The target is an archaeal DUF433 domain-containing protein: MVLLPGYKWLEVVPGRRGGRPTVKGTRITVDDILEALANGWSVEEVADNYRIPIEAVYEALRYALETLRKVEVVAVESTS

The starting antibody Fv, with VH and VL each numbered sequentially: VH: QVQLQQPGAELVKPGASVKLSCKASGYTSTDYSFHWVKQRPGHGLEWIGEIDPADLNTNYNEKIQKKATLTADKSSSTAFMQLSSLTSEDSAVYYCARVNVYSNDQVWGAGTTVTVSS VL: DILLTQSPAILSVSPGERVSFSCRASQSILELLHWYQQRTNGSPRLLIKYAKKSASGIPSRFSGSGSGTDFTLSINSVESEDIANYYCQQTWTIHSTFGSGTKLEIK

Predicted starting complex, target first:
């Protein structure tokens, strides 16, 4: 298990879902949560249907936002 | 109806330590976390930290001089906060709250007034 | 740390008036903003969770709005028992923070 500093509901377990971050103790990935929200589920519906804390859904969103910001910085720096 | 019991007051000397308790009356499941909040007289609320009684995992307010150690006893449904190296700036009311991790429903204690006096 | 700025520090209103409390975050916190009431000598009481959702048992005159950085708590018709301090709290990061508070007074 790989720790994700700054996240209390997310973990990385080698071999689980290809090493993607999942909600602690589950196989539910950050990607699964984003897809459900994009399909129109509310945060509450995601939490209820996956049986995860509401805070875990919001933490997945924060992880996605922070990850996206890192990608944008890398793309700007690689133009030459 | 669940209530959180906190001692009303603690009088302590500078440099000493104190261990504050927060006991849930009635049965509590592992679906709750305990949070601690400080309030100095005439001031607002300051989050200290939290403890998950199921796995005893803790998170602390690391920006404030680390004064607190959080523990819990599942069998007695009691959360504890030990404050060390007390100064007059630690004189405050200390609240505990029990927060449901799924619904965010909360129960608050009445608070313990800690007075640090020489 | 995420700074929550509450304004004004004091609101004075007459009974029956509509009042609004402002909370501004130093960065986006999506909807992870919660509102509390604290009466003199009382414990904090959760009023609104996740910016807009009423907590259990809270009178309907309390409502919340906002997202991102700007948040509002409203009381549509102030009653005398609403005299209290009101605090916002963010839980976007593990290190939670509270605003400085707004005191509600009756003229």
């Amino acid at each position: 298990m790989v720790l994700l500093p700054g996240y209390k509901w997310l973990e990385v377990v080698p071999g689980r879902r290809g090493g993607r971050p999942t909600v602690k103790g589950t196989r539910i990935t950050v990607d699964d949560i984003l897809e459900a929200l994009a399909n129109g589920w509310s945060v509450e519906e995601v939490a209820d249907n996956y049986r995860i804390p509401i805070e875990a859904v919001y933490e997945a969103l924060r992880y996605a936002l922070e990850t996206l910001r890192k990608v944008e910085v890398v793309a700007v720096e690689s133009t030459s | 109806q669940v209530q959180l019991q906190q001692p009303g007051a603690e009088l302590v000397k500078p440099g000493a330590s104190v261990k504050l308790s927060c006991k849930a009356s009635g049965y509590t499941s592992t679906d709750y976390s305990f949070h601690w909040v400080k309030q100095r007289p005439g001031h607002g609320l300051e989050w200290i930290g939290e403890i998950d009684p199921a796995d005893l995992n803790t998170n602390y307010n690391e920006k404030i001089q680390k004064k607190a150690t959080l523990t819990a006893d599942k069998s007695s449904s009691t959360a504890f906060m030990q404050l060390s190296s007390l100064t007059s700036e630690d004189s405050a009311v200390y609240y505990c709250a029990r927060v449901n991790v799924y619904s965010n429903d909360q129960v608050w204690g009445a608070g313990t007034t800690v007075t640090v006096s020489s | 740390d995420i700074l929550l700025t509450q304004s004004p520090a004091i609101l004075s209103v007459s009974p029956g008036e509509r009042v609004s409390f402002s909370c501004r975050a130093s960065q986006s916190i999506l909807e992870l903003l919660h509102w509390y009431q604290q009466r003199t000598n009382g414990s904090p009481r959760l009023l609104i969770k996740y910016a807009k959702k009423s907590a259990s048992g809270i009178p309907s005159r309390f409502s919340g709005s906002g997202s991102g950085t700007d948040f509002t708590l409203s009381i549509n018709s102030v009653e005398s028992e609403d005299i209290a301090n009101y605090y916002c709290q963010q839980t976007w990061t593990i290190h939670s923070t509270f605003g400085s508070g707004t005191k509600l007074e009756i003229k």

All structures and outcomes here come from computational predictions, not measurements.

## Variant 1

I need a binder at least as good as the starting design. Is the VL T93->V variant predicted to clear that bar?

Yes, and to surpass it. In CDR-L3, the threonine has no consistent contact with the target, whereas valine packs against the target's R62. Replacing a hydroxyl with a methyl probably suits the nonpolar stretch of the arginine side chain. This variant becomes the running best.

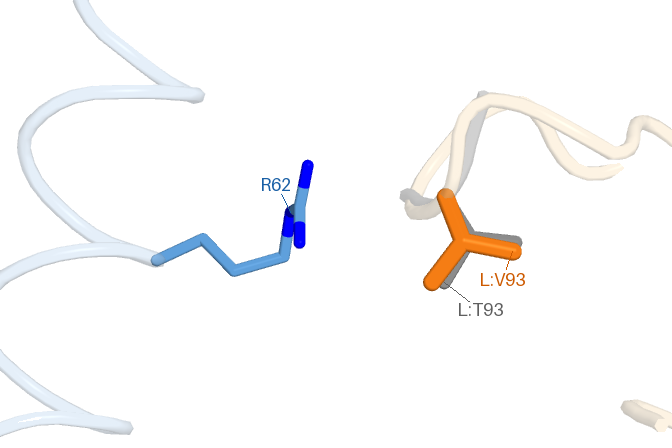
VL T93->V beside the target's R62, with the old side chain gray, the new one orange and target residues blue. Throughout, dashed lines are the polar contacts of just the one model drawn; a bond that most other predictions lack is treated as absent in the text.

## Variant 2

Does VL Y50->D make this a better binder in the predictions?

No, a far worse one. This CDR-L2 tyrosine rests against the target's I54, E55 and Y58 and hydrogen-bonds to E55. With aspartate, no reliable bound structure emerges. The likely cause is that a short, negative side chain gives up the packing and faces an acidic patch. The tyrosine stays.

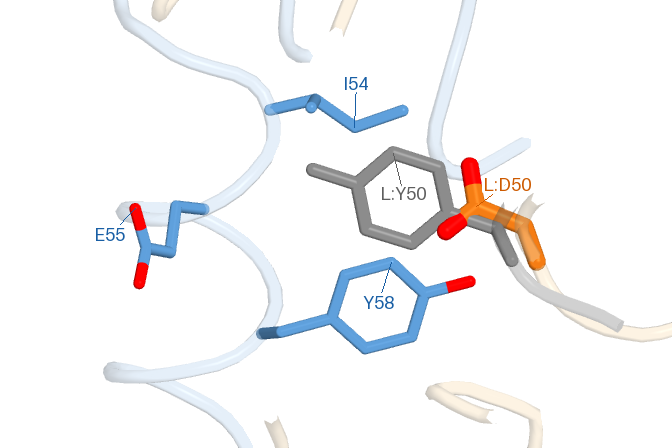
VL Y50->D with the target's I54, E55 and Y58.

## Variant 3

Is the predicted interaction likely to be reinforced by VH V101->Y + VL L32->Y?

No, it is likely to be severely undermined. VH V101 in CDR-H3 packs on the target's W9, and VL L32 in CDR-L1 on its Y58. The variant cannot be placed on the target with confidence. Either new ring may be too bulky, but the pairing hides which matters. Neither edit is kept.

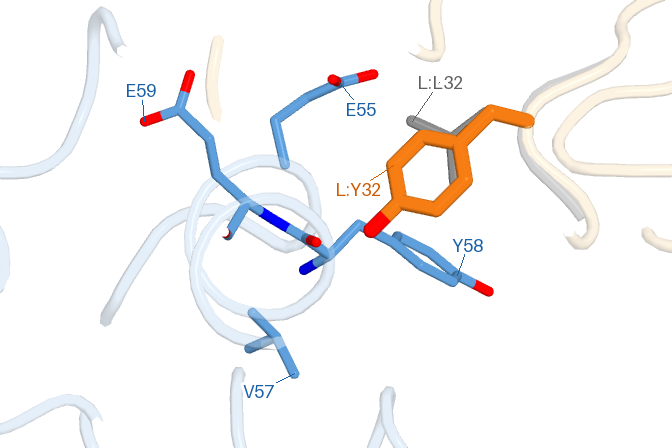
VL L32->Y, laid onto the earlier design's pose, with the target's E55, V57, Y58 and E59.

## Variant 4

Would the VL E31->M + VL L32->Y variant be a stronger or a weaker predicted binder?

Much weaker, it seems. In the running best, VL E31 only grazes the target's Y58, while VL L32 packs against it. The edited complex is too uncertain to show contacts. Tyrosine at VL 32 is common to two large drops, which suggests crowding there, though it is not tested alone. Both edits are dropped.

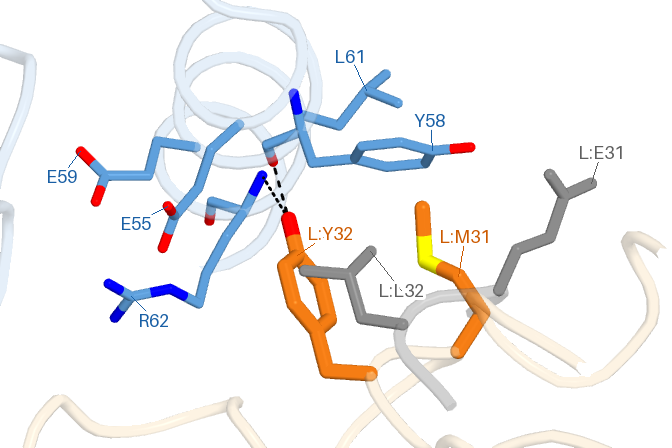
VL E31->M + VL L32->Y with the target's E55, Y58, E59, L61 and R62.

## Variant 5

I'm deciding whether to order the VL Y50->F variant. Is it expected to bind better or worse than the running best?

Neither; about the same. Phenylalanine preserves the packing on the target's I54, E55 and Y58 but cannot hydrogen-bond to E55. Elsewhere, VL T91 gains a hydrogen bond to E55, and VL I94 adds packing on the target's K8. The hydroxyl seems dispensable, perhaps because these contacts compensate. The running best is unchanged.

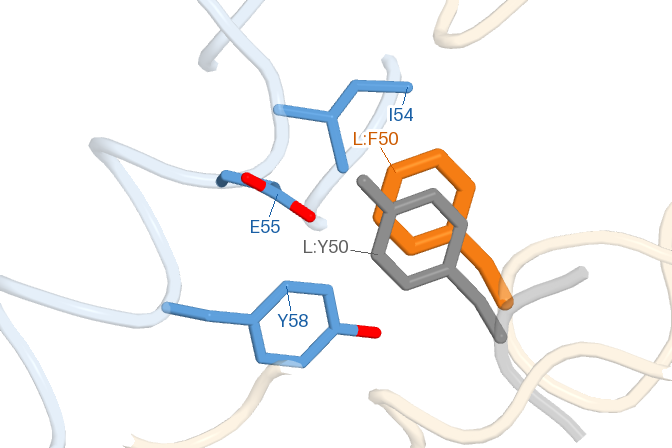
VL Y50->F with the target's I54, E55 and Y58.

## Variant 6

Is the VL L32->F + VL V93->L variant predicted to be a poorer binder than the running best?

Yes, far poorer. The edits enlarge side chains that pack on the target's Y58 and R62, respectively, and no trustworthy binding arrangement results. A ring at VL 32 is again the suspect, although the new leucine could contribute. Neither is carried forward.

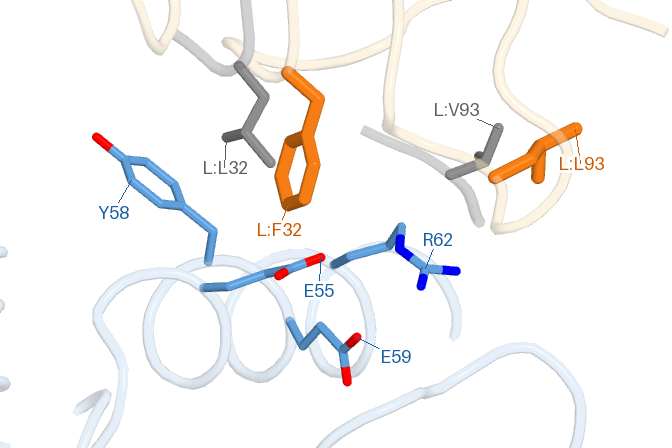
VL L32->F + VL V93->L with the target's E55, Y58, E59 and R62.

## Variant 7

Is the VL W92->E + VL I94->N variant expected to at least match the running best?

No, it falls far short. In CDR-L3, VL W92 packs on the target's R62 and forms a backbone hydrogen bond with it, while VL I94 lies against the target's G6 and Y7. The variant has no dependable pose. Glutamate might seem a natural partner for arginine, but losing two hydrophobic side chains probably outweighs any attraction. Both originals stay.

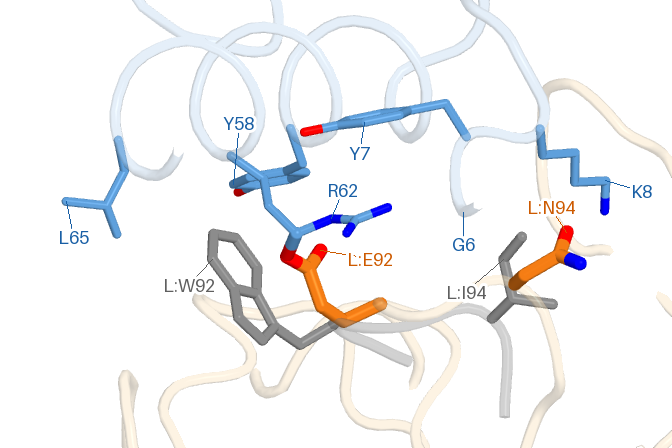
VL W92->E + VL I94->N with the target's G6, Y7, K8, Y58, R62 and L65.

## Variant 8

Does VH N57->R + VL Y50->R make this a better binder in the predictions?

Yes, it does. VL R50 keeps the packing on the target's I54 and Y58, and trades the E55 contacts for a salt bridge to its E44. In CDR-H2, VH N57 merely brushes the target's K24, and the arginine puts a like charge near it, normally a drawback.

Elsewhere, VH E50 and VH V101 gain packing on the target's K8 and P53, respectively, while VL K53 stops packing on E44. The new salt bridge is a plausible source of the gain, but neither edit is isolated. Both enter the running best.

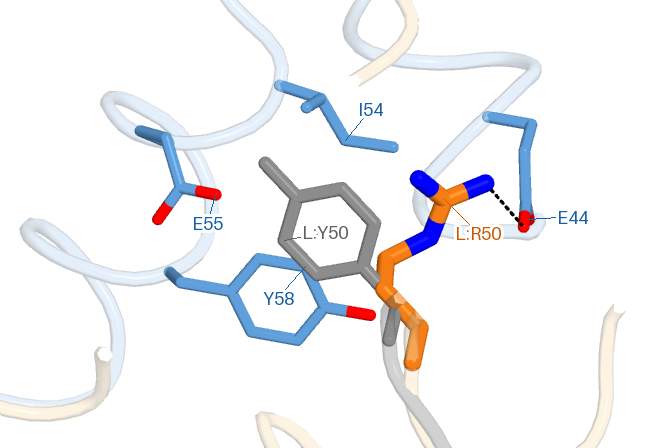
VL Y50->R with the target's E44, I54, E55 and Y58.

## Variant 9

Is the predicted interaction likely to be reinforced by VL R50->N + VL V93->Y?

No, likely undermined. Asparagine loses the salt bridge to the target's E44 and the packing on its Y58, and hardly reaches I54. VL E31 also loses a hydrogen bond to Y58. The new tyrosine packs on the target's R62 as valine does, so the shorter side chain at VL 50 is the likelier cause. The edits are discarded.

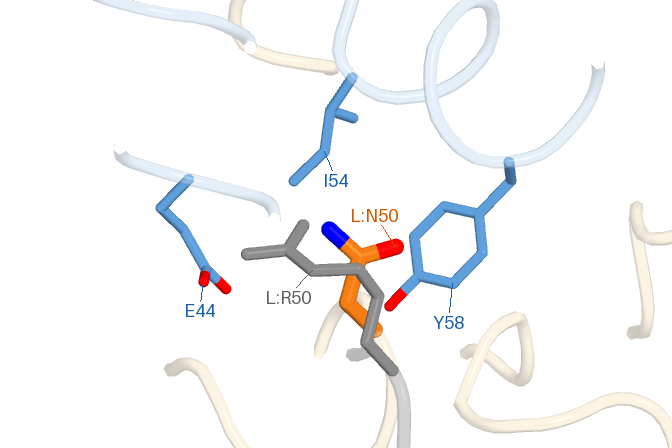
VL R50->N with the target's E44, I54 and Y58.

## Variant 10

Would the VH N59->Q variant be a stronger or a weaker predicted binder?

Neither; it seems equivalent. Both amides make only glancing contact with the target's K8, so the extra methylene appears to add little at this CDR-H2 position. The asparagine stays.

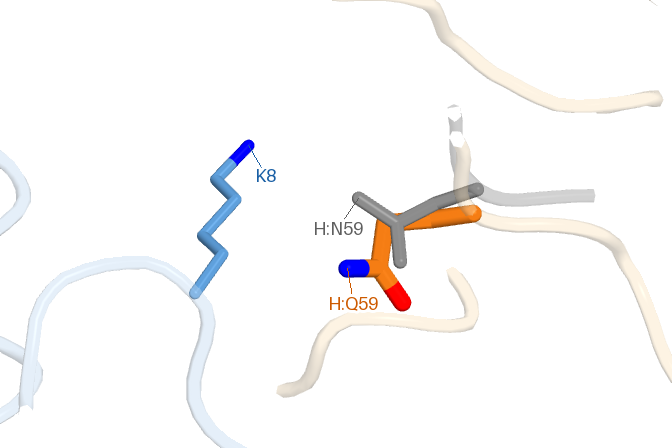
VH N59->Q beside the target's K8.

## Variant 11

I'm considering ordering the VH N104->Y + VL R50->M variant. Is it expected to bind better or worse than the running best?

About the same. In CDR-H3, VH N104 skims the target's I54 and E55, whereas tyrosine packs on E55. VL M50 keeps the I54 packing but gives up the target's Y58 and the salt bridge to its E44. Meanwhile, VL K53 packs on E44 again and VL T91 hydrogen-bonds to E55. Gains and losses may cancel, and the running best stands.

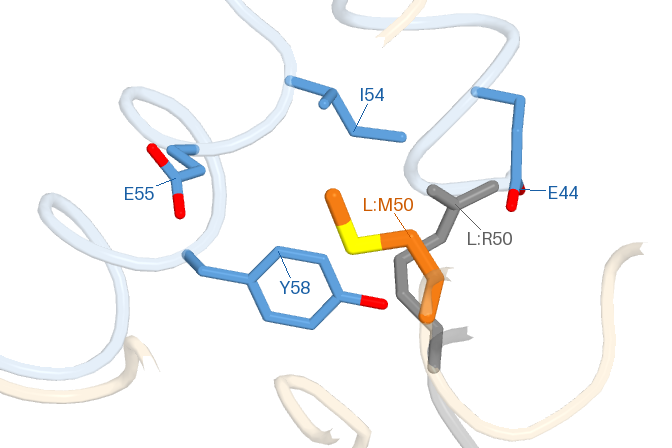
VL R50->M with the target's E44, I54, E55 and Y58.

## Variant 12

Is the VL L30->F + VL E31->N variant predicted to be a poorer binder than the running best?

Yes, a poorer one. In CDR-L1, phenylalanine keeps leucine's packing on the target's L61 and adds its Y58. Asparagine, like the glutamate it replaces, packs on Y58 and hydrogen-bonds to it. These contacts do not explain the decline, and neither edit is kept.

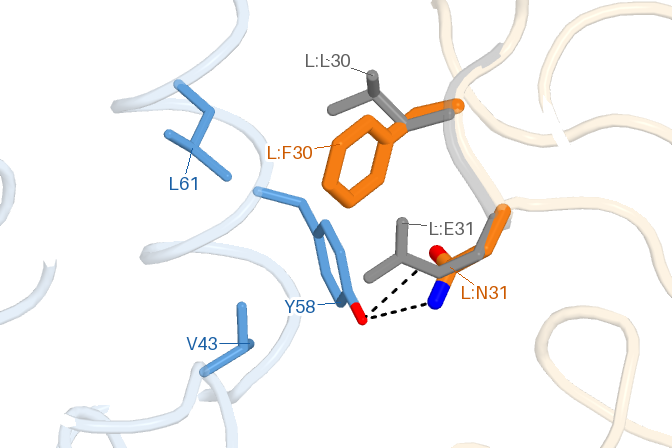
VL L30->F + VL E31->N with the target's V43, Y58 and L61.

## Variant 13

Is the VH R57->G + VL L32->W variant expected to at least match the running best?

No, it falls well below it. Glycine removes the positive charge near the target's K24, and tryptophan replaces the leucine packed on its Y58. No credible complex is predicted. Glycine's flexibility could play a part, but the drop matches every earlier variant with a ring at VL 32, pointing to limited room there. Both edits are dropped.

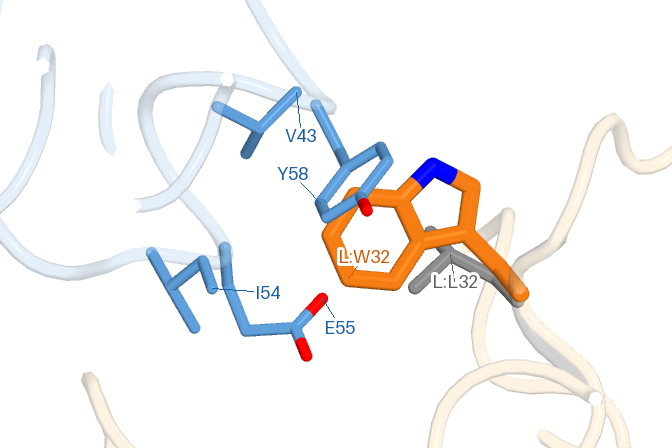
VL L32->W, laid onto the earlier design's pose, with the target's V43, I54, E55 and Y58.

## Variant 14

Does VL L32->T + VL R50->Y make this a better binder in the predictions?

Yes, it does. The smaller threonine still packs on the target's Y58. The restored tyrosine packs on its I54 and Y58, without arginine's salt bridge to E44. VH R57 gains a hydrogen bond to the backbone of the target's K8, and VL K53 resumes packing on E44. VL E31 loses its hydrogen bond and packing with Y58, and VH V101 its packing on the target's P53.

A compact residue at VL 32 may let the surfaces settle together, though the credit cannot be divided between the edits. This becomes the running best.

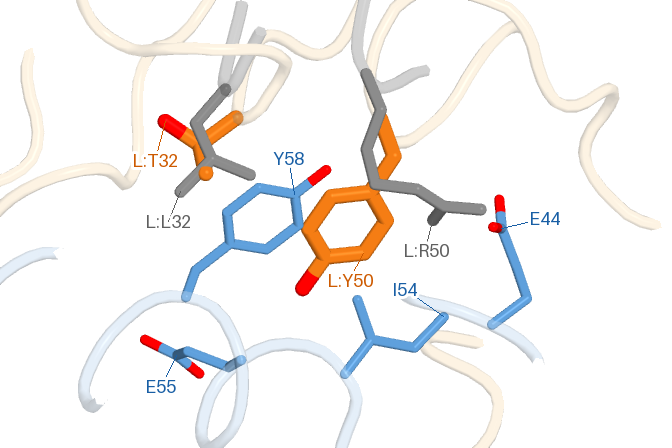
VL L32->T + VL R50->Y with the target's E44, I54, E55 and Y58.

## Variant 15

Is the predicted interaction likely to be reinforced by VH D52->I + VH V101->I?

No, likely left as is. In CDR-H2, VH D52 has only marginal contact with the target's K24, and its replacement packs on the target's W9. VH I101 packs on W9 just as valine does. The tryptophan seems to tolerate more aliphatic surface without rewarding it. Neither edit is adopted.

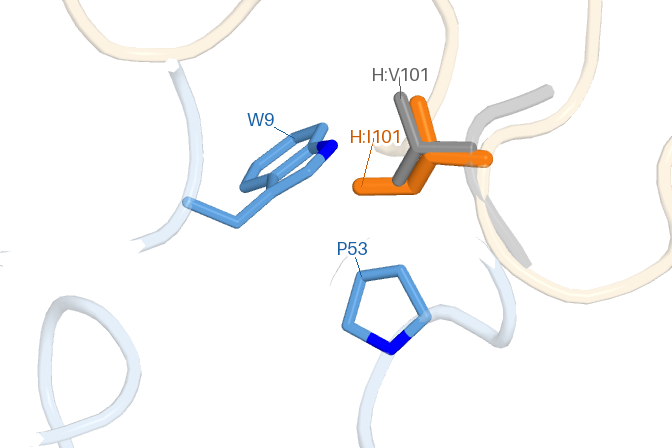
VH V101->I with the target's W9 and P53.

## Variant 16

Would the VH D55->Y + VL E31->F variant be a stronger or a weaker predicted binder?

Weaker, it seems. VH D55 in CDR-H2 forms a salt bridge with the target's K24, whereas tyrosine finds no lasting contact. VL 31 only grazes the target's Y58 with either side chain. The lost charge pair is therefore the likelier explanation, and both originals stay.

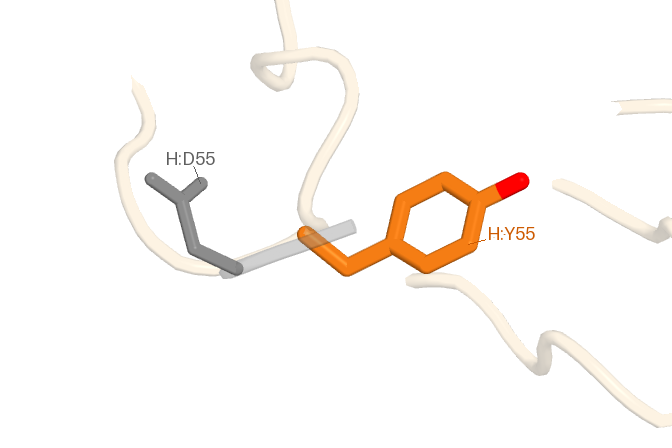
VH D55->Y, with the old binder laid onto the new pose and no target residue close enough to be drawn.

## Variant 17

I'm deciding whether to order the VH L56->G variant. Is it expected to bind better or worse than the running best?

Neither; about the same. This CDR-H2 position has no consistent target contact as leucine or glycine, which probably explains the indifference. The leucine stays.

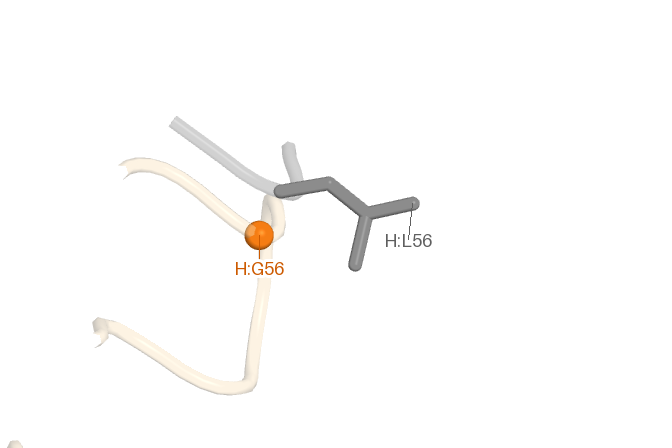
VH L56->G, with no target residue close enough to be drawn.

## What the target wants

The overall best is variant 14, which differs from the start by VH N57->R + VL L32->T + VL T93->V. It has a confidently modelled interface and is predicted to bind far better than the starting design.

Its sequence is: VH: QVQLQQPGAELVKPGASVKLSCKASGYTSTDYSFHWVKQRPGHGLEWIGEIDPADLRTNYNEKIQKKATLTADKSSSTAFMQLSSLTSEDSAVYYCARVNVYSNDQVWGAGTTVTVSS VL: DILLTQSPAILSVSPGERVSFSCRASQSILETLHWYQQRTNGSPRLLIKYAKKSASGIPSRFSGSGSGTDFTLSINSVESEDIANYYCQQTWVIHSTFGSGTKLEIK

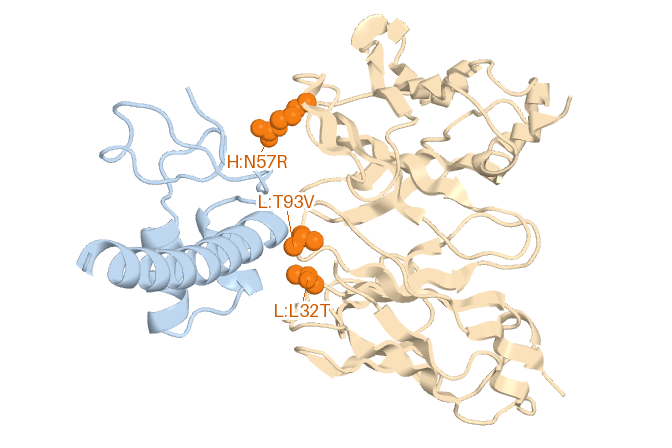
The final complex, with the target pale blue, the binder pale orange and side chains that differ from the start as orange spheres.

The predictions favor close packing along the target's helical residues I54, Y58, L61, R62 and L65. VL 50 suits an aromatic ring or a long side chain that reaches I54, while VL 32 suits a compact one, such as threonine, against Y58. VL L30 covers Y58 and L61, VL W92 spans Y58, R62 and L65, and valine at VL 93 adds packing on R62, the only gain traced to a single edit.

On the target's loops, the favored design keeps hydrophobic partners: VL I94 for G6 and Y7, valine at VH 101 for W9, and VH Y102 for I52 and P53. Salt bridges join VH E50 to the target's K8, VH D55 to its K24, and VL K53 to its E44, while VH R57 hydrogen-bonds to the K8 backbone. Of these charged residues, VH E50 and VL K53 are never varied, so only their modelled contacts support them.

The predictions argue against aspartate at VL 50. With less certainty, since the edits come in pairs, they also disfavor asparagine there, aromatic rings at VL 32, polar replacements for VL W92 and VL I94, and loss of the negative charge at VH 55.